# A nanobody against HxsD, one mutant at a time

The nanobody covers a patch of helices and loops on HxsD, a His-Xaa-Ser system protein from Alteromonadales, where aromatic and leucine side chains lie beside charged ones. All structures and outcomes here are computed predictions, plausible but untested by experiment.

Target: MNGIKIRDISNTEVVVIDTNMYSLAEVQASAYLYTEFASFNFKSEKDSIAVEIVSFPNSDLRADDISHLFKNQLFMESLRTTISKKTEIERNLILAYAFSNTPLVG

Starting nanobody: DVQLVESGGGVVQPGGSLRLSCVASGYTSSIILIGWYRQAPGKEREKVAHILSFGVIHYADSAKGRFTISRDESKNTVYLQMNSLRPEDTAAYYCRALKPGPGGNYWGQGTLVTVSS

Backbone model:
Amino acid sequence: MNGIKIRDISNTEVVVIDTNMYSLAEVQASAYLYTEFASFNFKSEKDSIAVEIVSFPNSDLRADDISHLFKNQLFMESLRTTISKKTEIERNLILAYAFSNTPLVG
Amino acid sequence: DVQLVESGGGVVQPGGSLRLSCVASGYTSSIILIGWYRQAPGKEREKVAHILSFGVIHYADSAKGRFTISRDESKNTVYLQMNSLRPEDTAAYYCRALKPGPGGNYWGQGTLVTVSS
């Protein structure tokens, strides 16, 4: 293995995430799906997270492709969170109603 | 689970053409990359071409200008049109699909392409 190497910036992308729009949990969940292809480094700021994406040398995916996939996944994670919160009360009421009308057996 | 079935391989003379097909079935909605790799005897498997889910296409240098990858979404099929074939293109050609997350690599069984006089 070579000694300490200065990072190869040509395989690097940086995505800046507004933490008023996305949670750290959503950012981490989205990055997790692509860790086979790149390392992800997070640098916290006041209202943002800088996500540094460094593709591995023999990666099947380029850093710019991973950046695109990551941003799309982050949107999907945020949408899933929003839908889950919005429907939680309705699901709980439906289940409570179904449970209260179902006789206990056994 | 994703299943990939390649077809279209065969024996062809130098300068000839072949079209490979890869039919994807199973749980295909989350595929982020589908494409073609090849492995010649005694060599490492190498990328030939792939299509990303957002439409971007990448070719290996050895394929540029001679090979074209395309997709027919209605048939869940990816094609590799190979023109101006050379003896060094002789290899087993494999279809690959990638889903995000661990264990998301899927490979077909391969189709053999032989380019010889």
């Amino acid at each position: 293995m070579n000694g300490i190497k200065i990072r190869d910036i040509s395989n690097t992308e940086v995505v800046v995430i507004d933490t008023n729009m996305y949670s750290l949990a959503e950012v981490q969940a989205s990055a997790y799906l692509y860790t086979e292809f790149a390392s992800f480094n997070f640098k916290s700021e006041k209202d943002s997270i800088a996500v540094e994406i460094v593709s591995f040398p023999n990666s099947d995916l380029r850093a710019d492709d991973i950046s695109h996939l990551f941003k799309n996944q982050l949107f999907m994670e945020s949408l899933r969170t929003t839908i889950s919160k919005k429907t939680e009360i309705e699901r709980n009421l439906i289940l409570a109603y179904a449970f209260s009308n179902t006789p206990l057996v056994g | 689970d994703v299943q990939l079935v390649e077809s279209g391989g065969g024996v062809v003379q130098p300068g000839g053409s072949l079209r490979l097909s890869c039919v994807a079935s199973g749980y295909t909605s989350s595929i982020i990359l589908i494409g073609w790799y090849r492995q010649a005897p005694g060599k490492e498997r190498e990328k030939v071409a792939h299509i990303l889910s957002f439409g971007v296409i990448h070719y290996a240098d050895s394929a540029k200008g001679r090979f074209t990858i395309s997709r027919d979404e209605s048939k869940n099929t990816v094609y590799l049109q190979m023109n101006s074939l050379r003896p060094e293109d002789t290899a087993a050609y494999y279809c690959r699909a990638l889903k995000p997350g661990p264990g998301g690599n899927y490979w077909g069984q391969g189709t053999l392409v032989t380019v010889s006089s």

Numbering runs sequentially along each chain, not by an antibody scheme. Substitutions are always in the binder, and each mutant is compared with its parent, the best design so far.

## CDR2 and the surface around target D65

Binder V56 grazes target D65, while binder H58 hydrogen-bonds to target R62 and D65. Can V56A+H58R out-bind the starting design?

Result: Yes, it is predicted to, and it becomes the parent. R58 forms a salt bridge with target D65, which may outweigh lying against the like-charged R62. A56 makes no lasting contact, and binder Y37 loses its hydrogen bond to target D60. Neither substitution is tested alone.

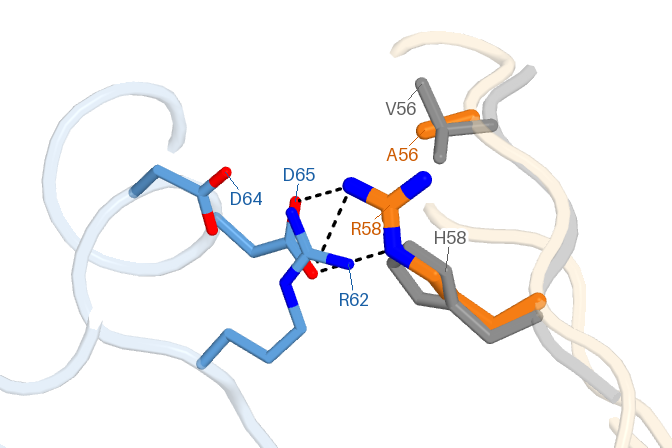
V56A+H58R near target R62, D64 and D65, with old side chains gray, new ones orange and target residues blue. Dashes in these pictures mark polar contacts in a single prediction; the text follows the consensus of the predictions, so the two can differ.

Binder F54 rests against target D65, H68 and L69. Does F54G tend to improve or spoil binding?

Result: It tends to spoil predicted binding, badly. The mutant cannot be placed reliably on the target, probably because glycine leaves nothing to cover this helical surface.

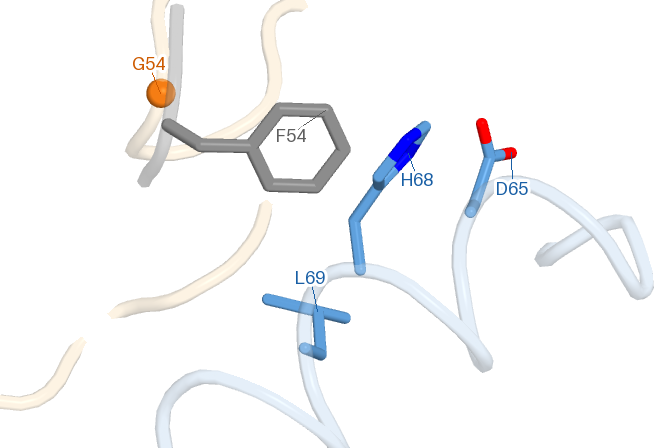
F54G beside target D65, H68 and L69.

## CDR1, CDR3 and the hydrophobic patch

Binder L33, in CDR1, only brushes target L61. Could L33R weaken the interaction?

Result: Yes, it is expected to. R33 gains a salt bridge to target D60 and a hydrogen bond to its backbone, but binder G101 loses its backbone bond to target L33. The new charge pair may come at the cost of CDR3's fit.

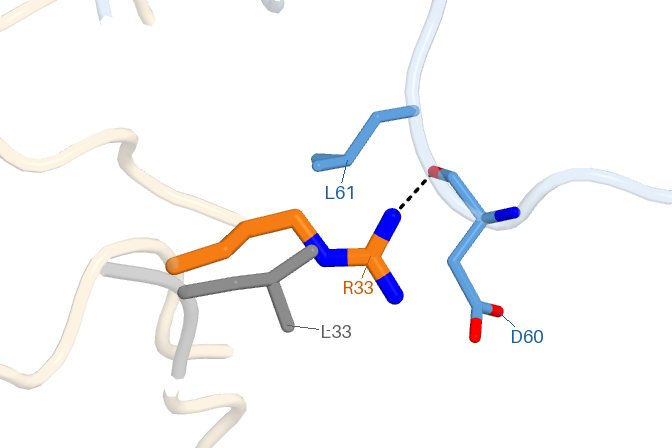
L33R beside target D60 and L61.

In CDR3, L98 lies against target F37 and P102 skims target Y32. Compared with the parent, does L98G+P102I bind better?

Result: No, predicted binding declines. G98 loses hold of target F37, and I102 only grazes target Y32 and E36. The lost hydrophobic contact is a plausible cause, although replacing proline may also loosen the loop.

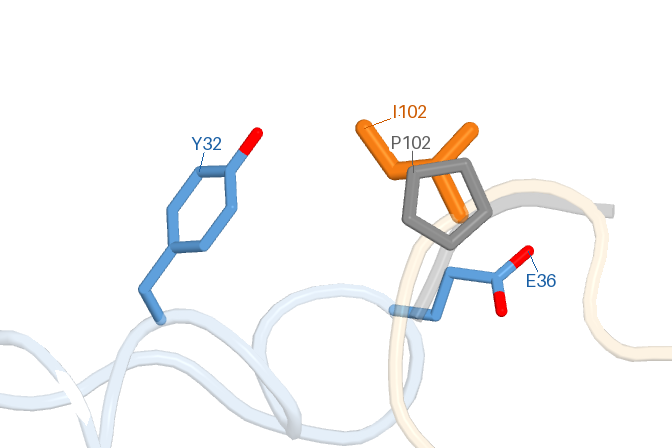
P102I beside target Y32 and E36.

Binder I32, in CDR1, contacts target Y34 and L69, while N105, in CDR3, has no regular partner in this parent. Is I32F+N105D better, worse or a tie?

Result: Better, as modelled, and both substitutions carry forward. F32 keeps the old contacts and also reaches target F37 and L61, while binder Y37 regains its bond to target D60. D105 remains unengaged, suggesting that the gain comes from the ring filling a hydrophobic hollow.

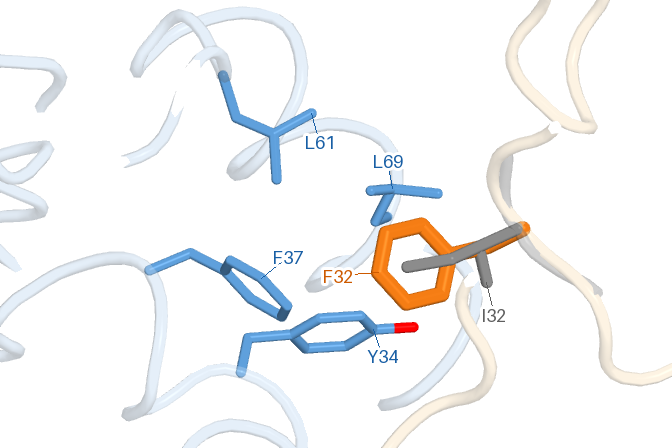
I32F among target Y34, F37, L61 and L69.

Binder L98 leans on target F37, and binder G103 just reaches target E36. Can L98I+G103R out-bind the parent?

Result: No, it is predicted to fall short. I98 still meets target F37, and R103 forms no stable pair with the acidic E36. Isoleucine's branching or the loss of glycine's flexibility could be responsible.

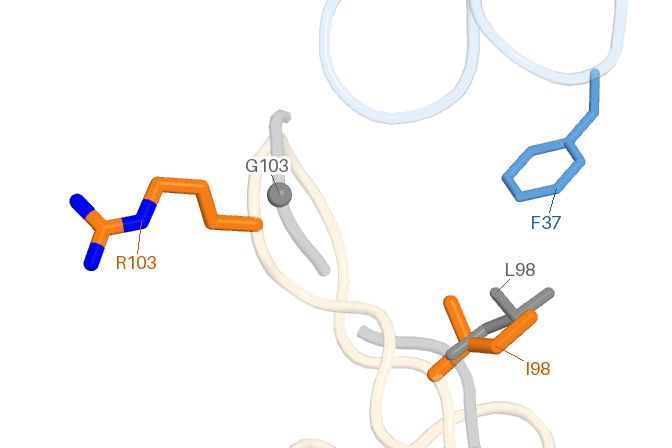
L98I+G103R with target F37.

## The target helices and the CDR3 backbone

Binder F54 covers target D65, H68 and L69, and binder G101 bonds backbone to backbone with target L33. Does F54Q+G101A tend to help or harm binding?

Result: It harms predicted binding severely, leaving no dependable pose. Losing the ring may be enough, as with F54G, but alanine's share is unknown.

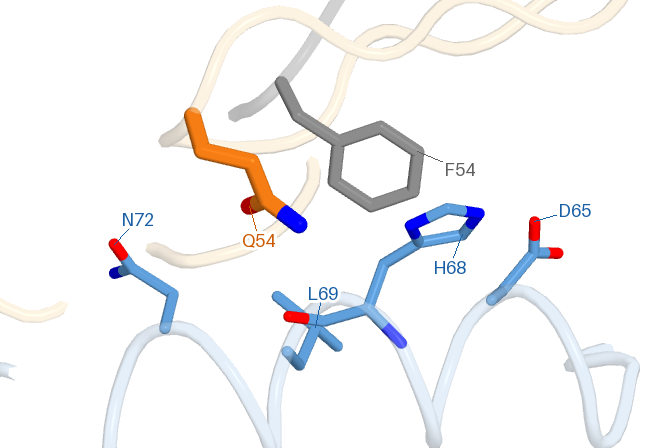
F54Q beside target D65, H68, L69 and N72.

Binder F32 nestles among target Y34, F37, L61 and L69, and binder P100 sits on target L33 and Y34. Could F32Y+P100M weaken the interaction?

Result: Yes, the predicted loss is large, and no convincing complex emerges. Burying a hydroxyl among hydrophobic residues may be costly, as may giving up proline's rigidity.

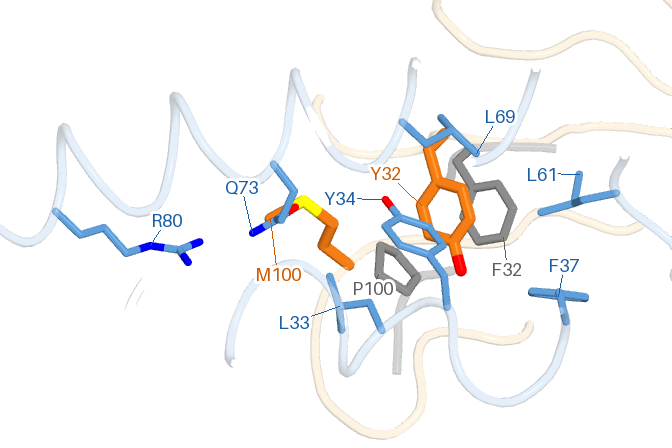
F32Y+P100M with target residues including L33, Y34, F37, L61 and L69.

Binder L33 now presses on target L61, while binder G101 holds the backbone of target L33. Does L33K+G101K improve on the parent?

Result: No, predicted binding drops steeply, and the pose is uncertain. One lysine puts charge at a hydrophobic contact and the other may crowd a close backbone approach, but their effects cannot be separated.

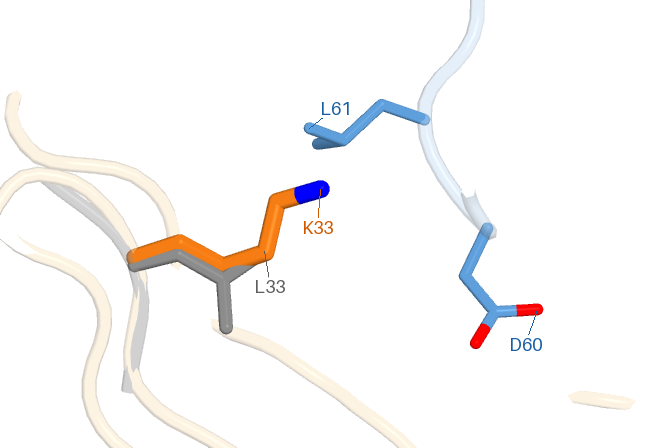
L33K, laid onto the earlier design's pose, beside target D60 and L61.

Binder F32 spans target Y34, F37, L61 and L69, sharing F37 with binder L98. How does F32I+L98I rate: better, worse or a tie?

Result: Worse, by prediction. I98 keeps its contact, but I32 no longer reaches target F37 or L61, which probably leaves the hollow underfilled.

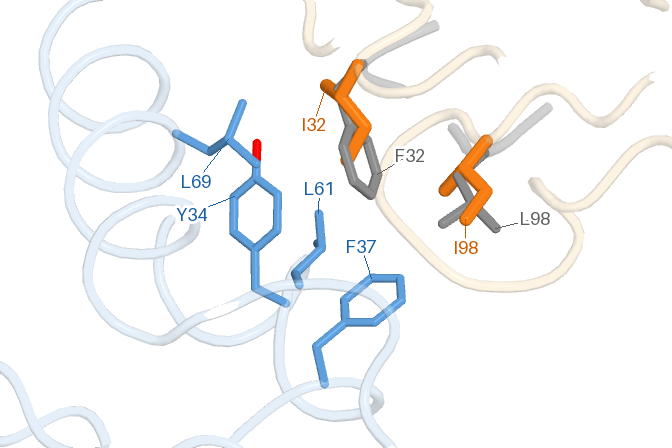
F32I+L98I among target Y34, F37, L61 and L69.

## The charged residues around the hydrophobic patch

Binder G104, in CDR3, has no persistent contact with the target. Can G104R out-bind the parent?

Result: Yes, in the prediction it can, and it becomes the parent. R104 finds no lasting partner either, but the backbone of binder G103 gains a hydrogen bond to target E36. The benefit may be indirect, through loop shape or longer-range attraction.

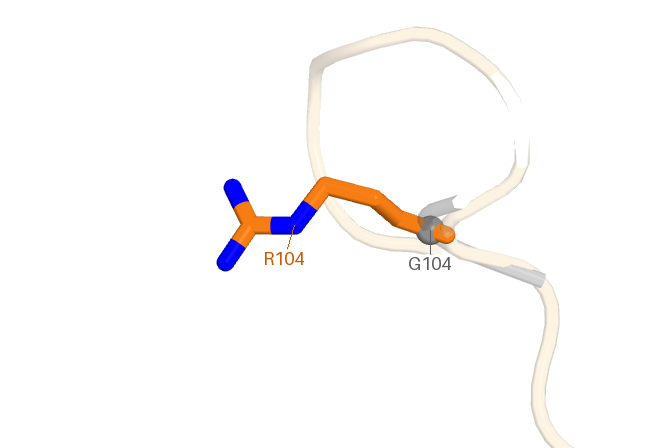
G104R, with no target residue close enough to draw.

Binder F32 contacts target Y34, F37, L61 and L69, and binder R58 pairs with target D65 beside R62. Does F32V+R58E tend to improve or spoil binding?

Result: It tends to spoil computed binding. V32 retains only target L69, and E58 replaces the salt bridge with a like charge near target D65. Both changes plausibly hurt.

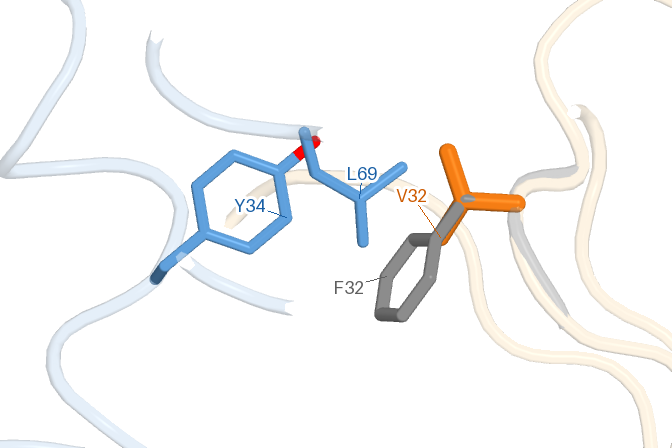
F32V near target Y34 and L69, with the old binder laid onto the new pose.

The backbone of binder G103 hydrogen-bonds to target E36. Could G103Y weaken the interaction?

Result: Yes, weaker binding is predicted. The bond disappears and Y103 merely brushes target E36. Glycine may permit a backbone shape that larger residues resist, which would also fit the earlier mutant containing G103R.

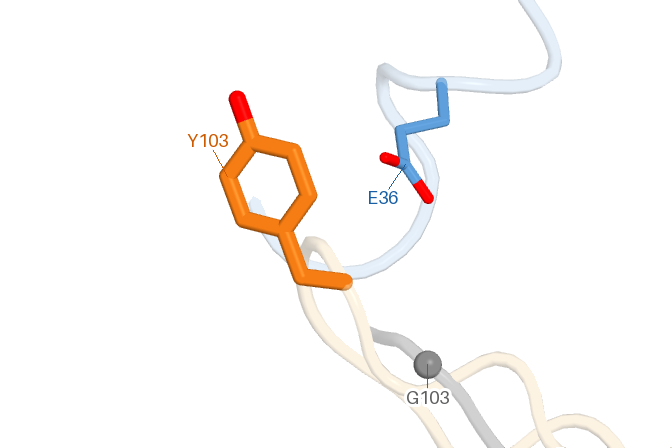
G103Y beside target E36.

In CDR2, H50 lightly touches target D60, while R58 lies along target R62 and pairs with D65. Compared with the parent, does H50K+R58W bind better?

Result: No, predicted binding declines sharply. K50 hydrogen-bonds to the backbone of target D60, but W58 keeps none of arginine's contacts. The lost salt bridge probably matters, though lysine may carry its own cost.

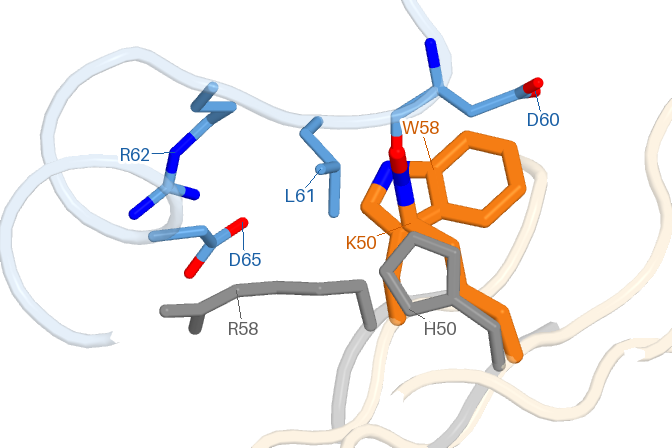
H50K+R58W near target D60, L61, R62 and D65.

Binder F32 still meets target Y34, F37, L61 and L69, and binder L98 meets target F37. With R104 now in the parent, is F32I+L98I better, worse or a tie?

Result: Worse again, as computed. I32 loses target F37 and L61 as before, and a hydrogen bond gained between framework K47 and the backbone of target D60 apparently cannot compensate.

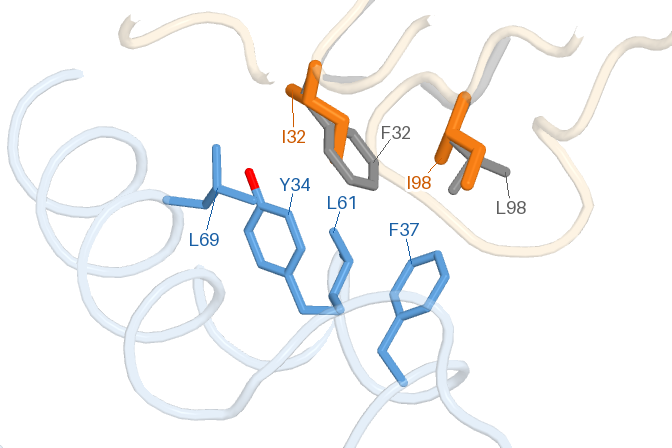
F32I+L98I beside target Y34, F37, L61 and L69.

Binder A56, in CDR2, has no consistent partner on the target. Can A56R out-bind the parent?

Result: No, it is predicted to tie, so alanine stays. R56 forms salt bridges with target D64 and D65, and binder R58 also reaches D64. These contacts do not explain a tie; perhaps the cost of shedding water offsets them.

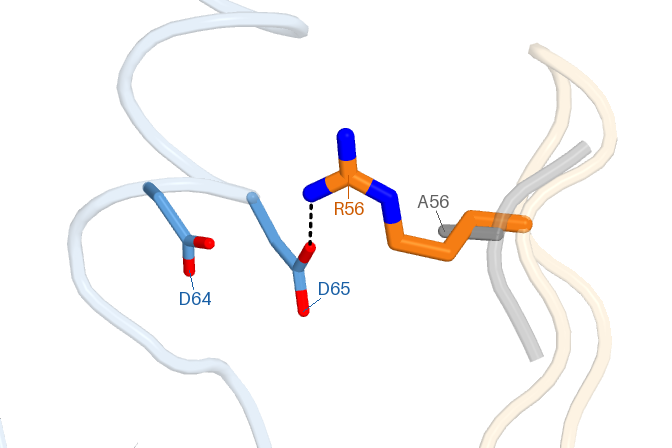
A56R beside target D64 and D65.

## The surface around target Y34

Binder P100 rests on target L33 and Y34. Does P100F tend to improve or spoil binding?

Result: It spoils predicted binding by a wide margin. F100 touches the same residues, so the contacts do not account for the drop. Proline's compact, rigid ring may be what shapes CDR3 to this helix.

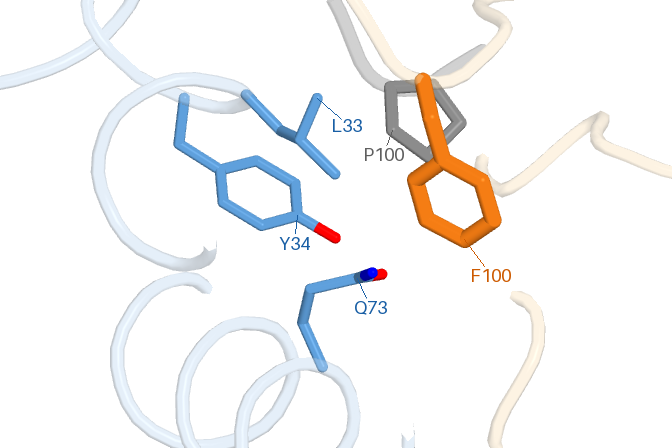
P100F near target L33, Y34 and Q73.

Binder L52, in CDR2, abuts target D65, and binder P100 contacts target L33 and Y34. Could L52Y+P100R weaken the interaction?

Result: Yes, it is expected to. Y52 hydrogen-bonds to target D65 and reaches L69, while R100 keeps proline's partners and bonds to target Q73. However, binder R96 loses its salt bridge to target D60. That loss, or the missing proline, may outweigh the additions.

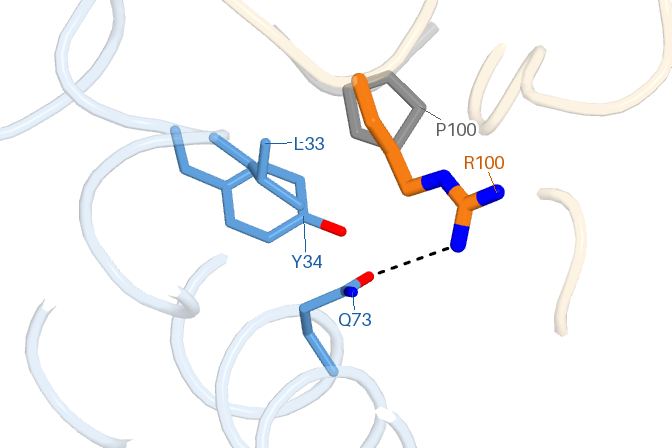
P100R near target L33, Y34 and Q73.

Binder F32 touches target Y34, F37, L61 and L69. Does F32I alone improve on the parent?

Result: No, predicted binding declines. I32 keeps only target Y34 and L69. This isolates position 32, supporting the inference that phenylalanine's longer reach contributes to the gain from I32F+N105D.

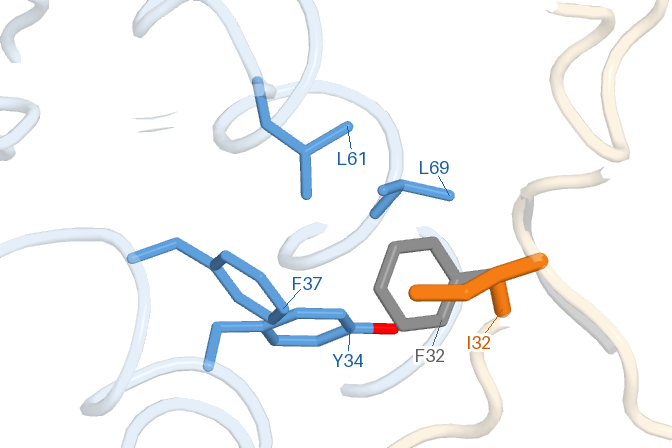
F32I among target Y34, F37, L61 and L69.

## The whole interface

The best design carries I32F+V56A+H58R+G104R+N105D. It is predicted to bind far better than the starting nanobody, with a confidently modelled interface.

Final nanobody: DVQLVESGGGVVQPGGSLRLSCVASGYTSSIFLIGWYRQAPGKEREKVAHILSFGAIRYADSAKGRFTISRDESKNTVYLQMNSLRPEDTAAYYCRALKPGPGRDYWGQGTLVTVSS

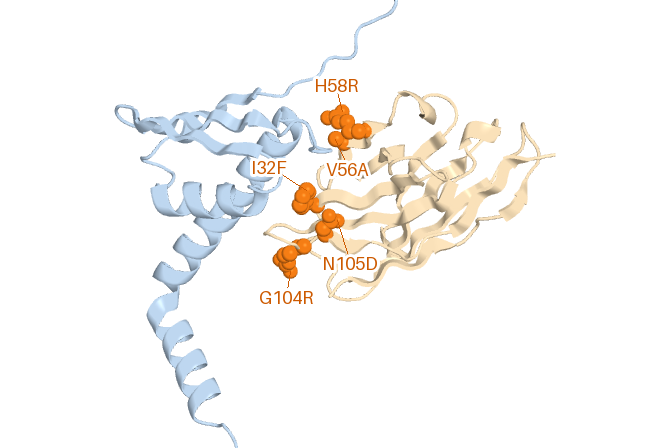
The final complex, with the target pale blue, the binder pale orange and side chains that differ from the start as orange spheres.

What does HxsD want from a binder? The predictions favor phenylalanine at binder position 32, spanning target Y34, F37, L61 and L69, and at 54, covering target D65, H68 and L69. Binder leucines 33, 52 and 98 add contacts around these rings. On the polar side, the favored design pairs binder R58 with target D65, and binder Y37 and R96 with target D60.

In CDR3, the predictions favor proline at 100, glycines at 101 and 103 whose backbones bond to target L33 and E36, and arginine at 104, which seems to act indirectly. They disfavor shrinking either phenylalanine, putting positive charge at binder position 33, and replacing that proline or those glycines with bulky residues. Glutamate and tryptophan at binder position 58 also fare poorly, though each is seen only alongside another substitution. Extra salt bridges or hydrogen bonds bring no predicted gain here when they come at the expense of the existing fit.